The surface this nanobody covered on dTDP-4-dehydrorhamnose 3,5-epimerase, from an Acidimicrobiaceae bacterium, was a patch of β-strands bordered by loops, with hydrophobic side chains lying among charged ones. All the structures and binding changes described here were predicted by computation, and none was observed in an experiment.

Target sequence: MKLLREPLPGLLEFEFAIHGDDRGSFRETFNRATLAGFGVGLDIMQDNESWSASRGTIRGLHLQTGEAAQGKLIRVTRGRVLDVALDLRPDSPTHLQHVAIELSDETPGLFWIPAGFAHGFCTLEDDTVMTYKVDAPYDPAAERTIRFDDPELGIDWPIDRADAILSDKDAVAPPLSAYLAEVTA

Starting nanobody sequence: EVQLQASGGGFVQPGGSLRLSCAASGYTSRIFTMGWFRQAPGKEREFVSAISDLKGDTTYYADSVKGRFTISRDNSKNTVYLQMNSLRAEDTATYYCAPSRLVNKVNNAGFYAYWGQGTQVTVSS

Computed backbone of the complex, before any changes:
Amino acid sequence: MKLLREPLPGLLEFEFAIHGDDRGSFRETFNRATLAGFGVGLDIMQDNESWSASRGTIRGLHLQTGEAAQGKLIRVTRGRVLDVALDLRPDSPTHLQHVAIELSDETPGLFWIPAGFAHGFCTLEDDTVMTYKVDAPYDPAAERTIRFDDPELGIDWPIDRADAILSDKDAVAPPLSAYLAEVTA
Amino acid sequence: EVQLQASGGGFVQPGGSLRLSCAASGYTSRIFTMGWFRQAPGKEREFVSAISDLKGDTTYYADSVKGRFTISRDNSKNTVYLQMNSLRAEDTATYYCAPSRLVNKVNNAGFYAYWGQGTQVTVSS
Repeated sequence: MKLLREPLPGLLEFEFAIHGDDRGSFRETFNRATLAGFGVGLDIMQDNESWSASRGTIRGLHLQTGEAAQGKLIRVTRGRVLDVALDLRPDSPTHLQHVAIELSDETPGLFWIPAGFAHGFCTLEDDTVMTYKVDAPYDPAAERTIRFDDPELGIDWPIDRADAILSDKDAVAPPLSAYLAEVTA
Repeated sequence: EVQLQASGGGFVQPGGSLRLSCAASGYTSRIFTMGWFRQAPGKEREFVSAISDLKGDTTYYADSVKGRFTISRDNSKNTVYLQMNSLRAEDTATYYCAPSRLVNKVNNAGFYAYWGQGTQVTVSS
């Protein structure tokens, strides 16, 4: 496993070592000691999987606040997404900046999103599967949603809102300004 | 492993044109973003142009080349071209291409992990 880049402070992109032969391939997708060597101190509490039937499915933007804040170790095991991380850490030099990155099953990528970021993605292929490990369990009281297409974010999504497949919760998510008003009060 | 190799450099007079190409070697999946950068002796590597596979092809240009350079991609999307017109002495540099999976921050060389050998462009009378 190799660190490729750090697009925002603490936001890390890794590459797998893939060992192939005529039968297929092998890769190590998680190693606690290796990740700790890059400053990713994971105490993995939960491992999640999403399957999205249709291209153009958007999930997010989501985070958990306070003591329930989550770091997320993300990969795509089938298909392709545009993955988005938004820095919401109040003391960050990159507060309110985002990164949008392509993740797919064809490229050996693993994406670390530290606590204090909001996360979302748009599927670029049908039957897309994303898995991610988190270092804090789900806490519905701490969960926050932010409107994925808020103009103040400046995120270039691959589809327009009218074409996006959204959950009811994501479809009515509050704007960024509502989140900022809540956490600064 | 996948590498992008720049080619098509050479000597040209001011006002002339060159076409650079950037091709992947080996087998690879689709490359989402390809960036062009250049470096003159004693200077830092600077952004020239990029193309991303977002809403079709999305193109980006440094202000210093906008209107003179055109980036394009062939149907395979693993070969990228930089058409350089109206060349000036200050365009003299080694030109590099590199892949990325980012669709924003494409103008920052620090966000490109893999670099091939460059191709020299010399603009002189």

Residues are numbered sequentially along each chain, not by an antibody scheme. In the starting model, the binder's CDR3 ran alongside the target strand from Gln97 to Glu102, with binder Arg101 and Val103 pairing backbone to backbone with target Glu102 and Ala100. The far end of CDR3 reached target Leu4, Arg5 and Pro7. CDR2 rested on the target loop from Asp156 to Asp160, and CDR1 lay near target Arg80, Glu102 and Glu106. Each design was compared with its parent, the best sequence up to that point.

The first design carried A113D, and its predicted affinity rose above that of the starting nanobody. Binder Ala113, late in CDR3, had rested against target Leu4, whereas the aspartate formed a salt bridge with target Arg5. Nearby, binder Phe111 and Tyr114 lost their hydrogen bonds to target Arg5 and Glu15, and binder Arg30 no longer sat close to the like charge of target Arg80. The new charge pair and the relieved repulsion presumably outweighed those losses. This design became the parent.

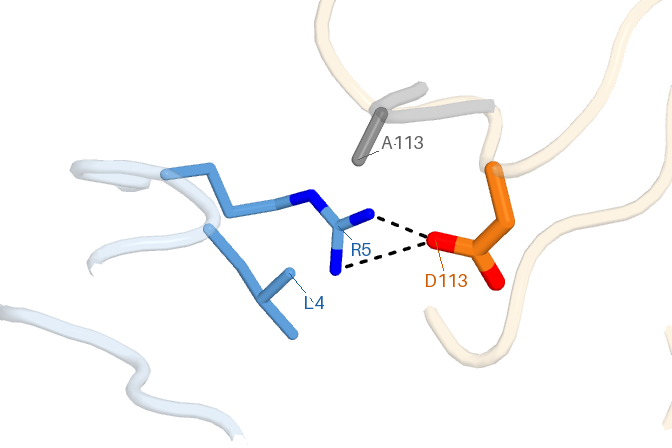
A113D beside target Leu4 and Arg5, with the old side chain in gray, the new one in orange and the target's residues in blue. Throughout, dashed lines are the polar contacts of just the one model drawn; only those that persist from model to model count as bonds in the text.

Next came N104D, which was predicted to reduce binding severely. Binder Asn104 in CDR3 had hydrogen-bonded to the backbone of target His98 and Ala100 and to the His98 side chain, while lying against Val99. With aspartate there, the binder could not be placed reliably on the target, so there were no new contacts to read. Aspartate has nearly the shape of asparagine but lacks the amide NH2, and I suspect that backbone carbonyls on the strand needed that donor. Asn104 stayed.

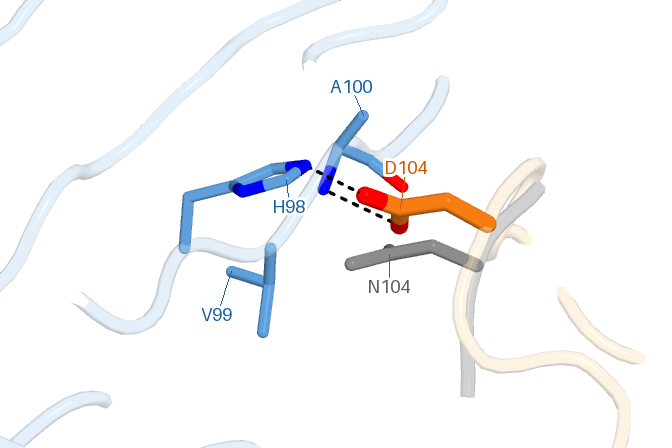
N104D with target His98, Val99 and Ala100.

Introduced together, K55R and L102V were a predicted improvement. Binder Lys55 in CDR2 had lain on target Pro158 and Ile159 and paired with Asp160. Arginine kept all of that and added hydrogen bonds to the backbone of Trp157 and Ile159, as its broad guanidinium group is well suited to do. In CDR3, binder Leu102 had packed against target Ile101, while the shorter valine only grazed Ala100 and Ile101. Elsewhere, binder Arg101 gained contact with target Glu102, and binder Lys105 lost its hydrogen bond to target Gln97. The contacts pointed toward the arginine, but neither change was tested alone. Both were carried forward.

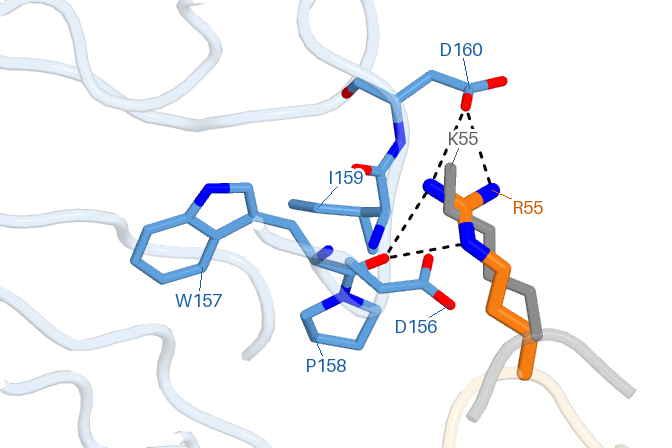
K55R against the target loop from Asp156 to Asp160.

V102Y made for a better binder in the model. Where binder Val102 had hardly reached the target, the tyrosine spread across Arg5, Pro7, Glu13, Val99 and Ile101 and hydrogen-bonded to Glu13. I read this as a broad site that valine had left underfilled, with nonpolar surface for an aromatic ring and a carboxylate at the edge for a hydroxyl. Tyr102 passed into the parent.

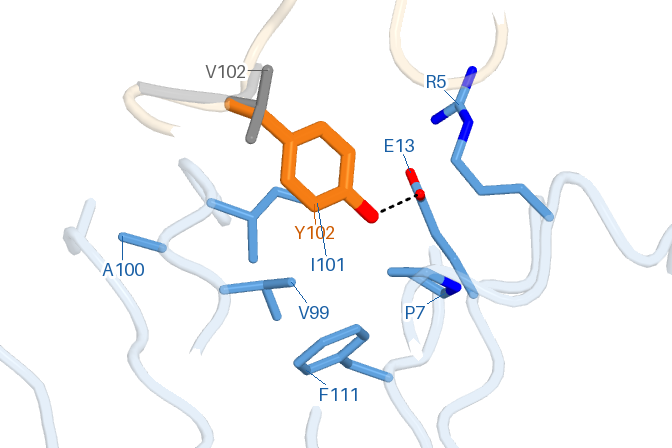
V102Y among target Arg5, Pro7, Glu13, Val99, Ala100 and Ile101.

After Y102E at the same position, the modelled interface was far less stable. The glutamate touched target Ala100 and Ile101 and hydrogen-bonded to the Ala100 backbone, but the ring's contacts with Arg5, Pro7, Glu13 and Val99 were gone. Its neighbours shifted too: binder Arg101 came off target Ile101, and binder Asn104 traded its bond to the target His98 backbone for one to Asp156. Binder Phe32 also left target Leu82. A carboxylate was probably a poor occupant for a largely nonpolar site that already had Glu13 beside it. The parent kept its tyrosine.

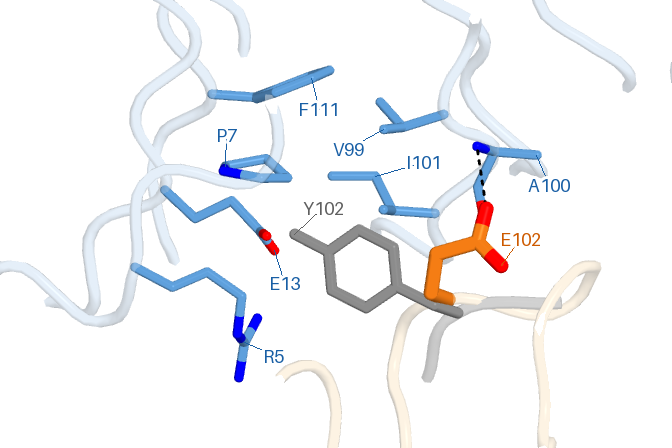
Y102E with target Arg5, Pro7, Glu13, Val99, Ala100 and Ile101.

The CDR2 pair L54K and R55I came out as a predicted loss. Binder Leu54 had packed on target Asp156 and Pro158. Lysine held on to Pro158 and gained a salt bridge and a backbone hydrogen bond with Asp156. Isoleucine at binder position 55 lay against Leu124, Pro158 and the target's own Arg55, but it could supply neither the salt bridge to Asp160 nor the bonds to the loop backbone. The new charge pair may have failed to repay what the arginine had provided, although this design could not separate the two changes. Neither was kept.

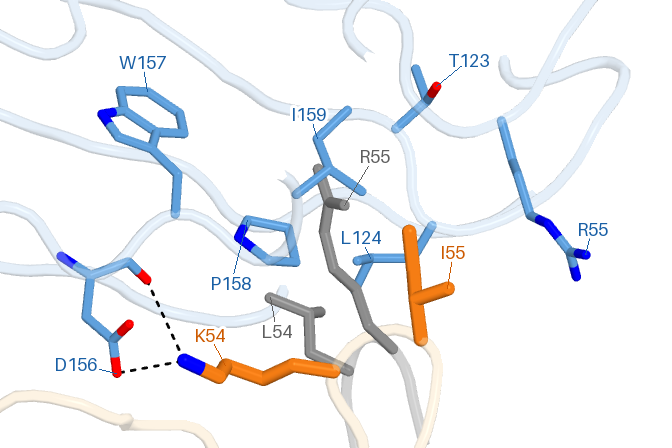
L54K and R55I, with the old binder laid onto the new pose, near target Arg55, Leu124 and Asp156 to Ile159.

With R101D, predicted affinity sank below the parent's. Binder Arg101 in CDR3 had formed a salt bridge with target Glu13 and packed on Ile101 and Thr107, at the price of sitting near target Arg5. Aspartate preserved the backbone pairing with target Glu102 and the contact with Ile101, but it lost Thr107 and brought a negative charge close to both Glu13 and Glu102. Those acids evidently mattered more here than the nearby arginine did, and Arg101 was retained.

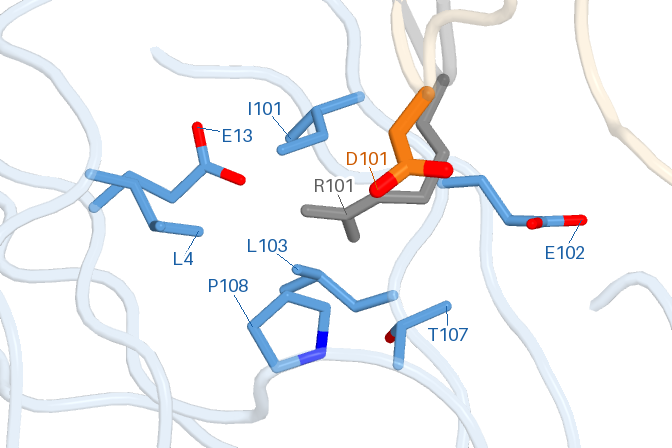
R101D near target Glu13, Ile101, Glu102 and Thr107.

Y27I, in CDR1, did essentially nothing to predicted binding. Neither the tyrosine nor the isoleucine at this binder position made a lasting contact with the target, so there was little at the interface to gain or lose. The parent stood.

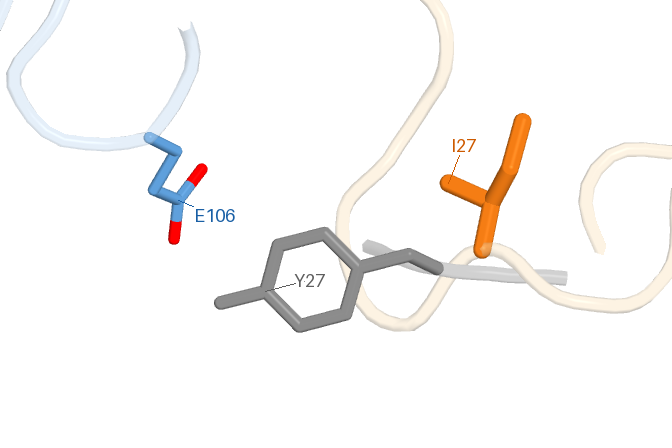
Y27I with target Glu106.

Back in CDR2, L54I was a neutral change by the calculation. Like the leucine, the isoleucine lay on target Asp156 and Pro158, and it also reached Leu82. Moving the branch point of a similarly sized hydrophobic side chain apparently made little difference, even with the extra contact. Leu54 remained.

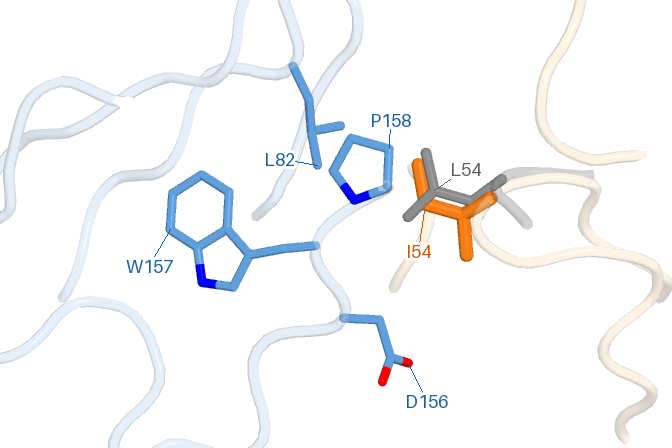
L54I beside target Leu82, Asp156 and Pro158.

Combining G110D and D113Y in CDR3 gave a binder predicted to be about as good as the parent. Binder residue 110 hydrogen-bonded to target Arg5 through its backbone, whether it was glycine or aspartate. Tyr113 gave up the salt bridge with Arg5, packing against that side chain instead and hydrogen-bonding to target Glu13. Meanwhile binder Val103 lost its packing on target Leu82 and Ala100, and binder Asn104 gained some on target His98. Gains and losses may have cancelled, and the pair was not adopted.

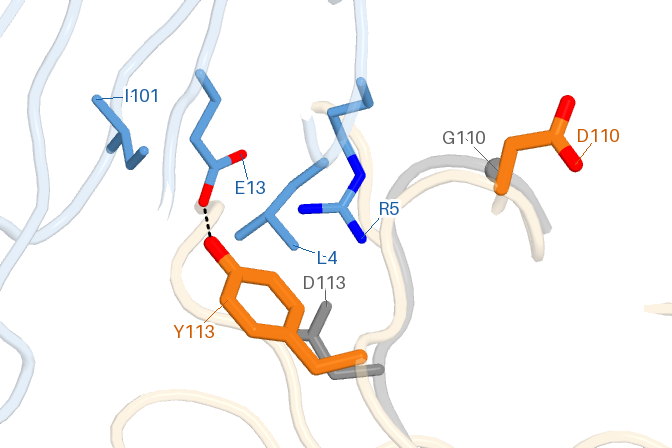
G110D and D113Y near target Leu4, Arg5, Glu13 and Ile101.

N104L left the modelled interface less stable. The leucine lay against target His98 but lost the asparagine's hydrogen bonds to His98 and Ala100, along with its contact with Val99. A distant new bond from binder Thr28 to target Glu106 did not make up the difference. Leucine, like aspartate, has no side-chain donor, which strengthened my view that the amide was what suited this spot. Asn104 again stayed.

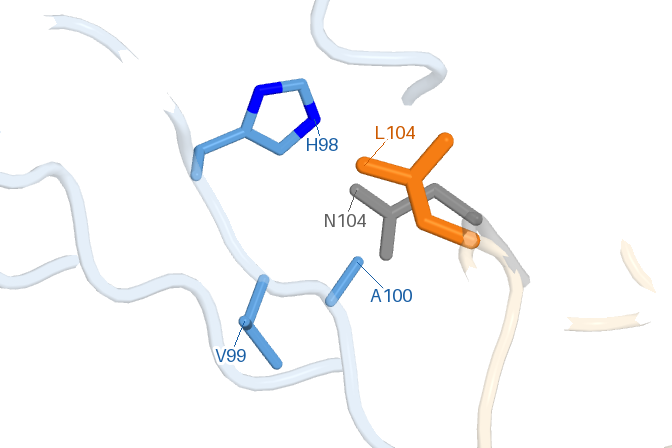
N104L against target His98, Val99 and Ala100.

For R30D with V103L, the computed verdict was a loss. Binder Arg30 in CDR1 had only brushed target Arg80, and the aspartate, despite its complementary charge, found no stable partner. In CDR3, Leu103 kept the backbone pairing with target Ala100 and the contact with Leu82, but lost the valine's packing on Ala100. Binder Thr28 again bonded to target Glu106. A compact, β-branched valine may fit a paired strand better, but either change could have been responsible. Both were dropped.

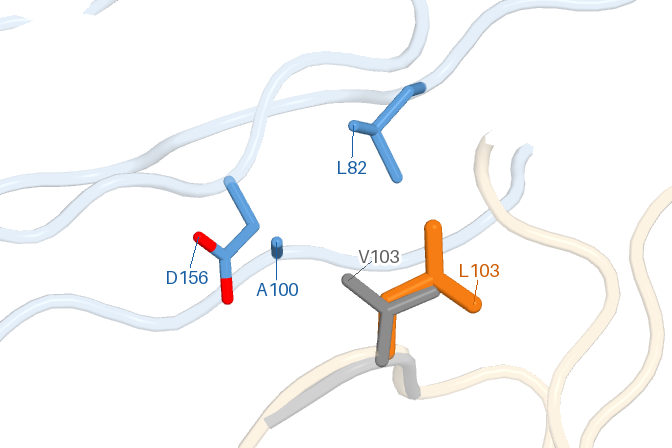
V103L beside target Leu82, Ala100 and Asp156.

The design with F32G and K105F had a higher predicted affinity than its parent. Binder Phe32 in CDR1 had packed on target Leu82 and Glu102. With glycine there, the backbone hydrogen-bonded to Glu102, as did binder Ser29 and the backbone of Arg30, and Arg30 settled against target Arg80. Removing the ring plausibly let CDR1 close in around the glutamate. In CDR3, Lys105 had only skimmed target Leu8, Gln97, His98 and Val99, whereas phenylalanine packed on Val99, a natural partner for a hydrophobic ring. I could not divide the credit between the changes, and both entered the parent.

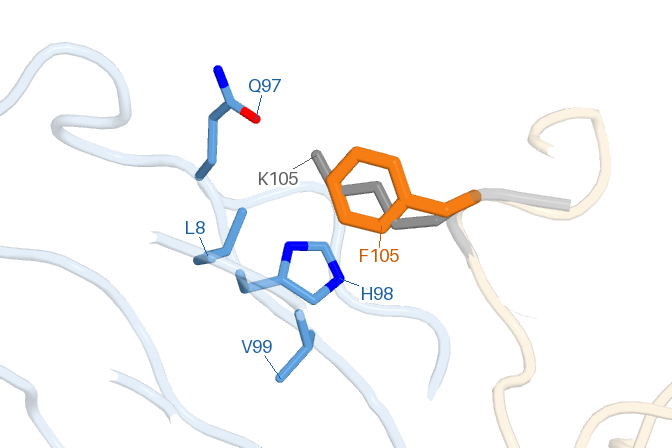
K105F with target Leu8, Gln97, His98 and Val99.

R55E was predicted to weaken binding. The binder's arginine had gripped the target loop through the backbone of Trp157 and Ile159, packing on Pro158 and Ile159, and the salt bridge with Asp160. Glutamate kept none of this and put a like charge next to Asp160. Binder Arg101 also came close to target Arg5. A loop offering carbonyls and a carboxylate was likely a poor match for another acid, and the arginine was kept.

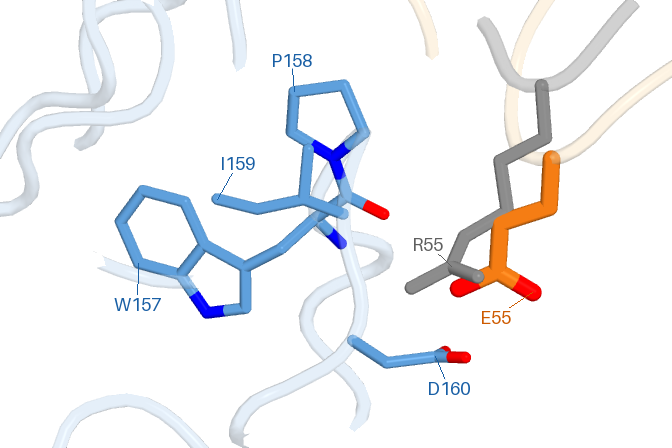
R55E near target Trp157, Pro158, Ile159 and Asp160.

Next door, L54N was neutral for predicted binding. The asparagine still lay on target Pro158 and replaced the leucine's packing on Asp156 with hydrogen bonds to its side chain and backbone. Binder Arg55 lost its packing on target Ile159, and binder Arg101 again neared target Arg5. Together with the isoleucine result, this suggested a tolerant position, where polar and nonpolar contacts were worth about the same. The parent was unchanged.

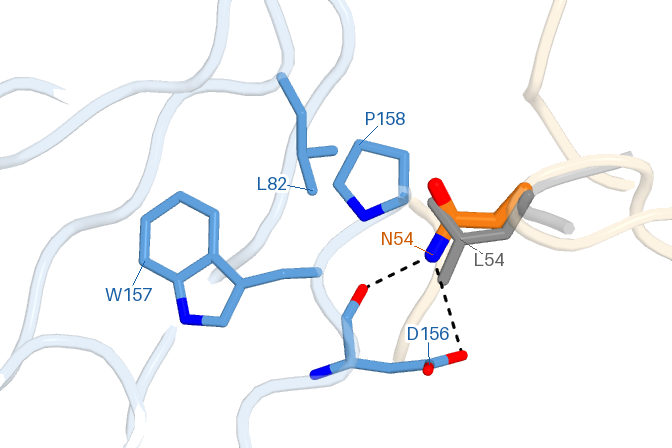
L54N with target Leu82, Asp156, Trp157 and Pro158.

R55Y made for a worse binder in the model. The tyrosine covered target Pro158 and Ile159, as the arginine had, but formed neither the backbone hydrogen bonds nor the salt bridge with Asp160. Since binding was predicted to fall even without an added negative charge, packing alone seemed insufficient here. This fitted the glutamate result and the earlier design containing isoleucine. Arg55 stayed.

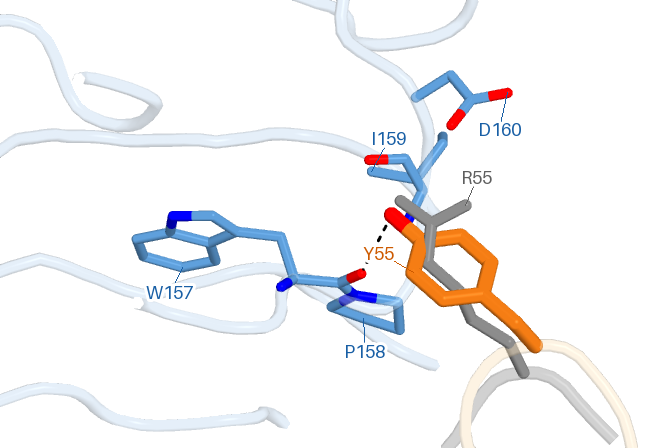
R55Y against target Trp157, Pro158, Ile159 and Asp160.

The best design overall was therefore the one that introduced F32G and K105F. Relative to the start it carried F32G, K55R, L102Y, K105F and A113D. It was predicted to bind far better than the starting nanobody, and its interface was modelled with confidence.

Final nanobody sequence: EVQLQASGGGFVQPGGSLRLSCAASGYTSRIGTMGWFRQAPGKEREFVSAISDLRGDTTYYADSVKGRFTISRDNSKNTVYLQMNSLRAEDTATYYCAPSRYVNFVNNAGFYDYWGQGTQVTVSS

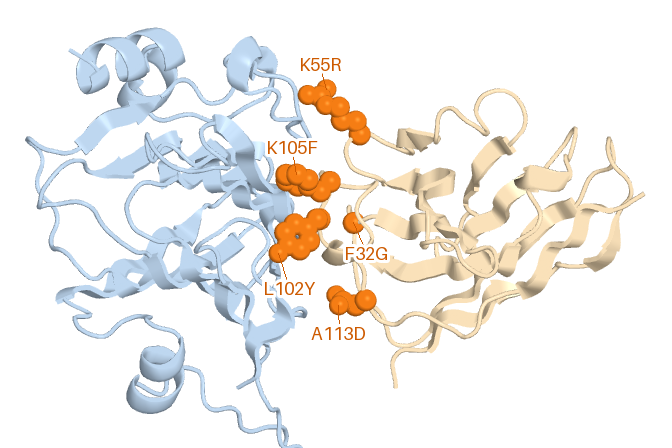
The whole final complex, with the target in pale blue, the binder in pale orange and the side chains that differ from the start as orange spheres.

What the predictions favored on this target was, above all, a CDR3 paired with the strand at target Ala100 and Glu102. Along it they preferred arginine to an acid at binder position 101, a tyrosine at 102 to cover target Pro7, Val99 and Ile101 and reach Glu13, and an asparagine at 104 to bond with the strand's backbone. In CDR2 they favored a long, positive hydrogen-bond donor at 55, facing target Asp160 and the loop backbone. An aspartate at binder position 113 suited target Arg5, though tyrosine was tolerated there alongside G110D.

The support for Val103, Gly32 and Phe105 in the binder was less direct, since each was tested only in a paired change. In the final model Val103 sat on target Leu82 and Ala100, Gly32 helped CDR1 surround target Glu102, and Phe105 covered target Val99. Binder positions 27 and 54 accepted the single changes tried. The things to avoid, by these predictions, were acids at binder positions 55, 101, 102 and 104, and hydrophobic replacements that gave up the hydrogen bonds at 55 or 104.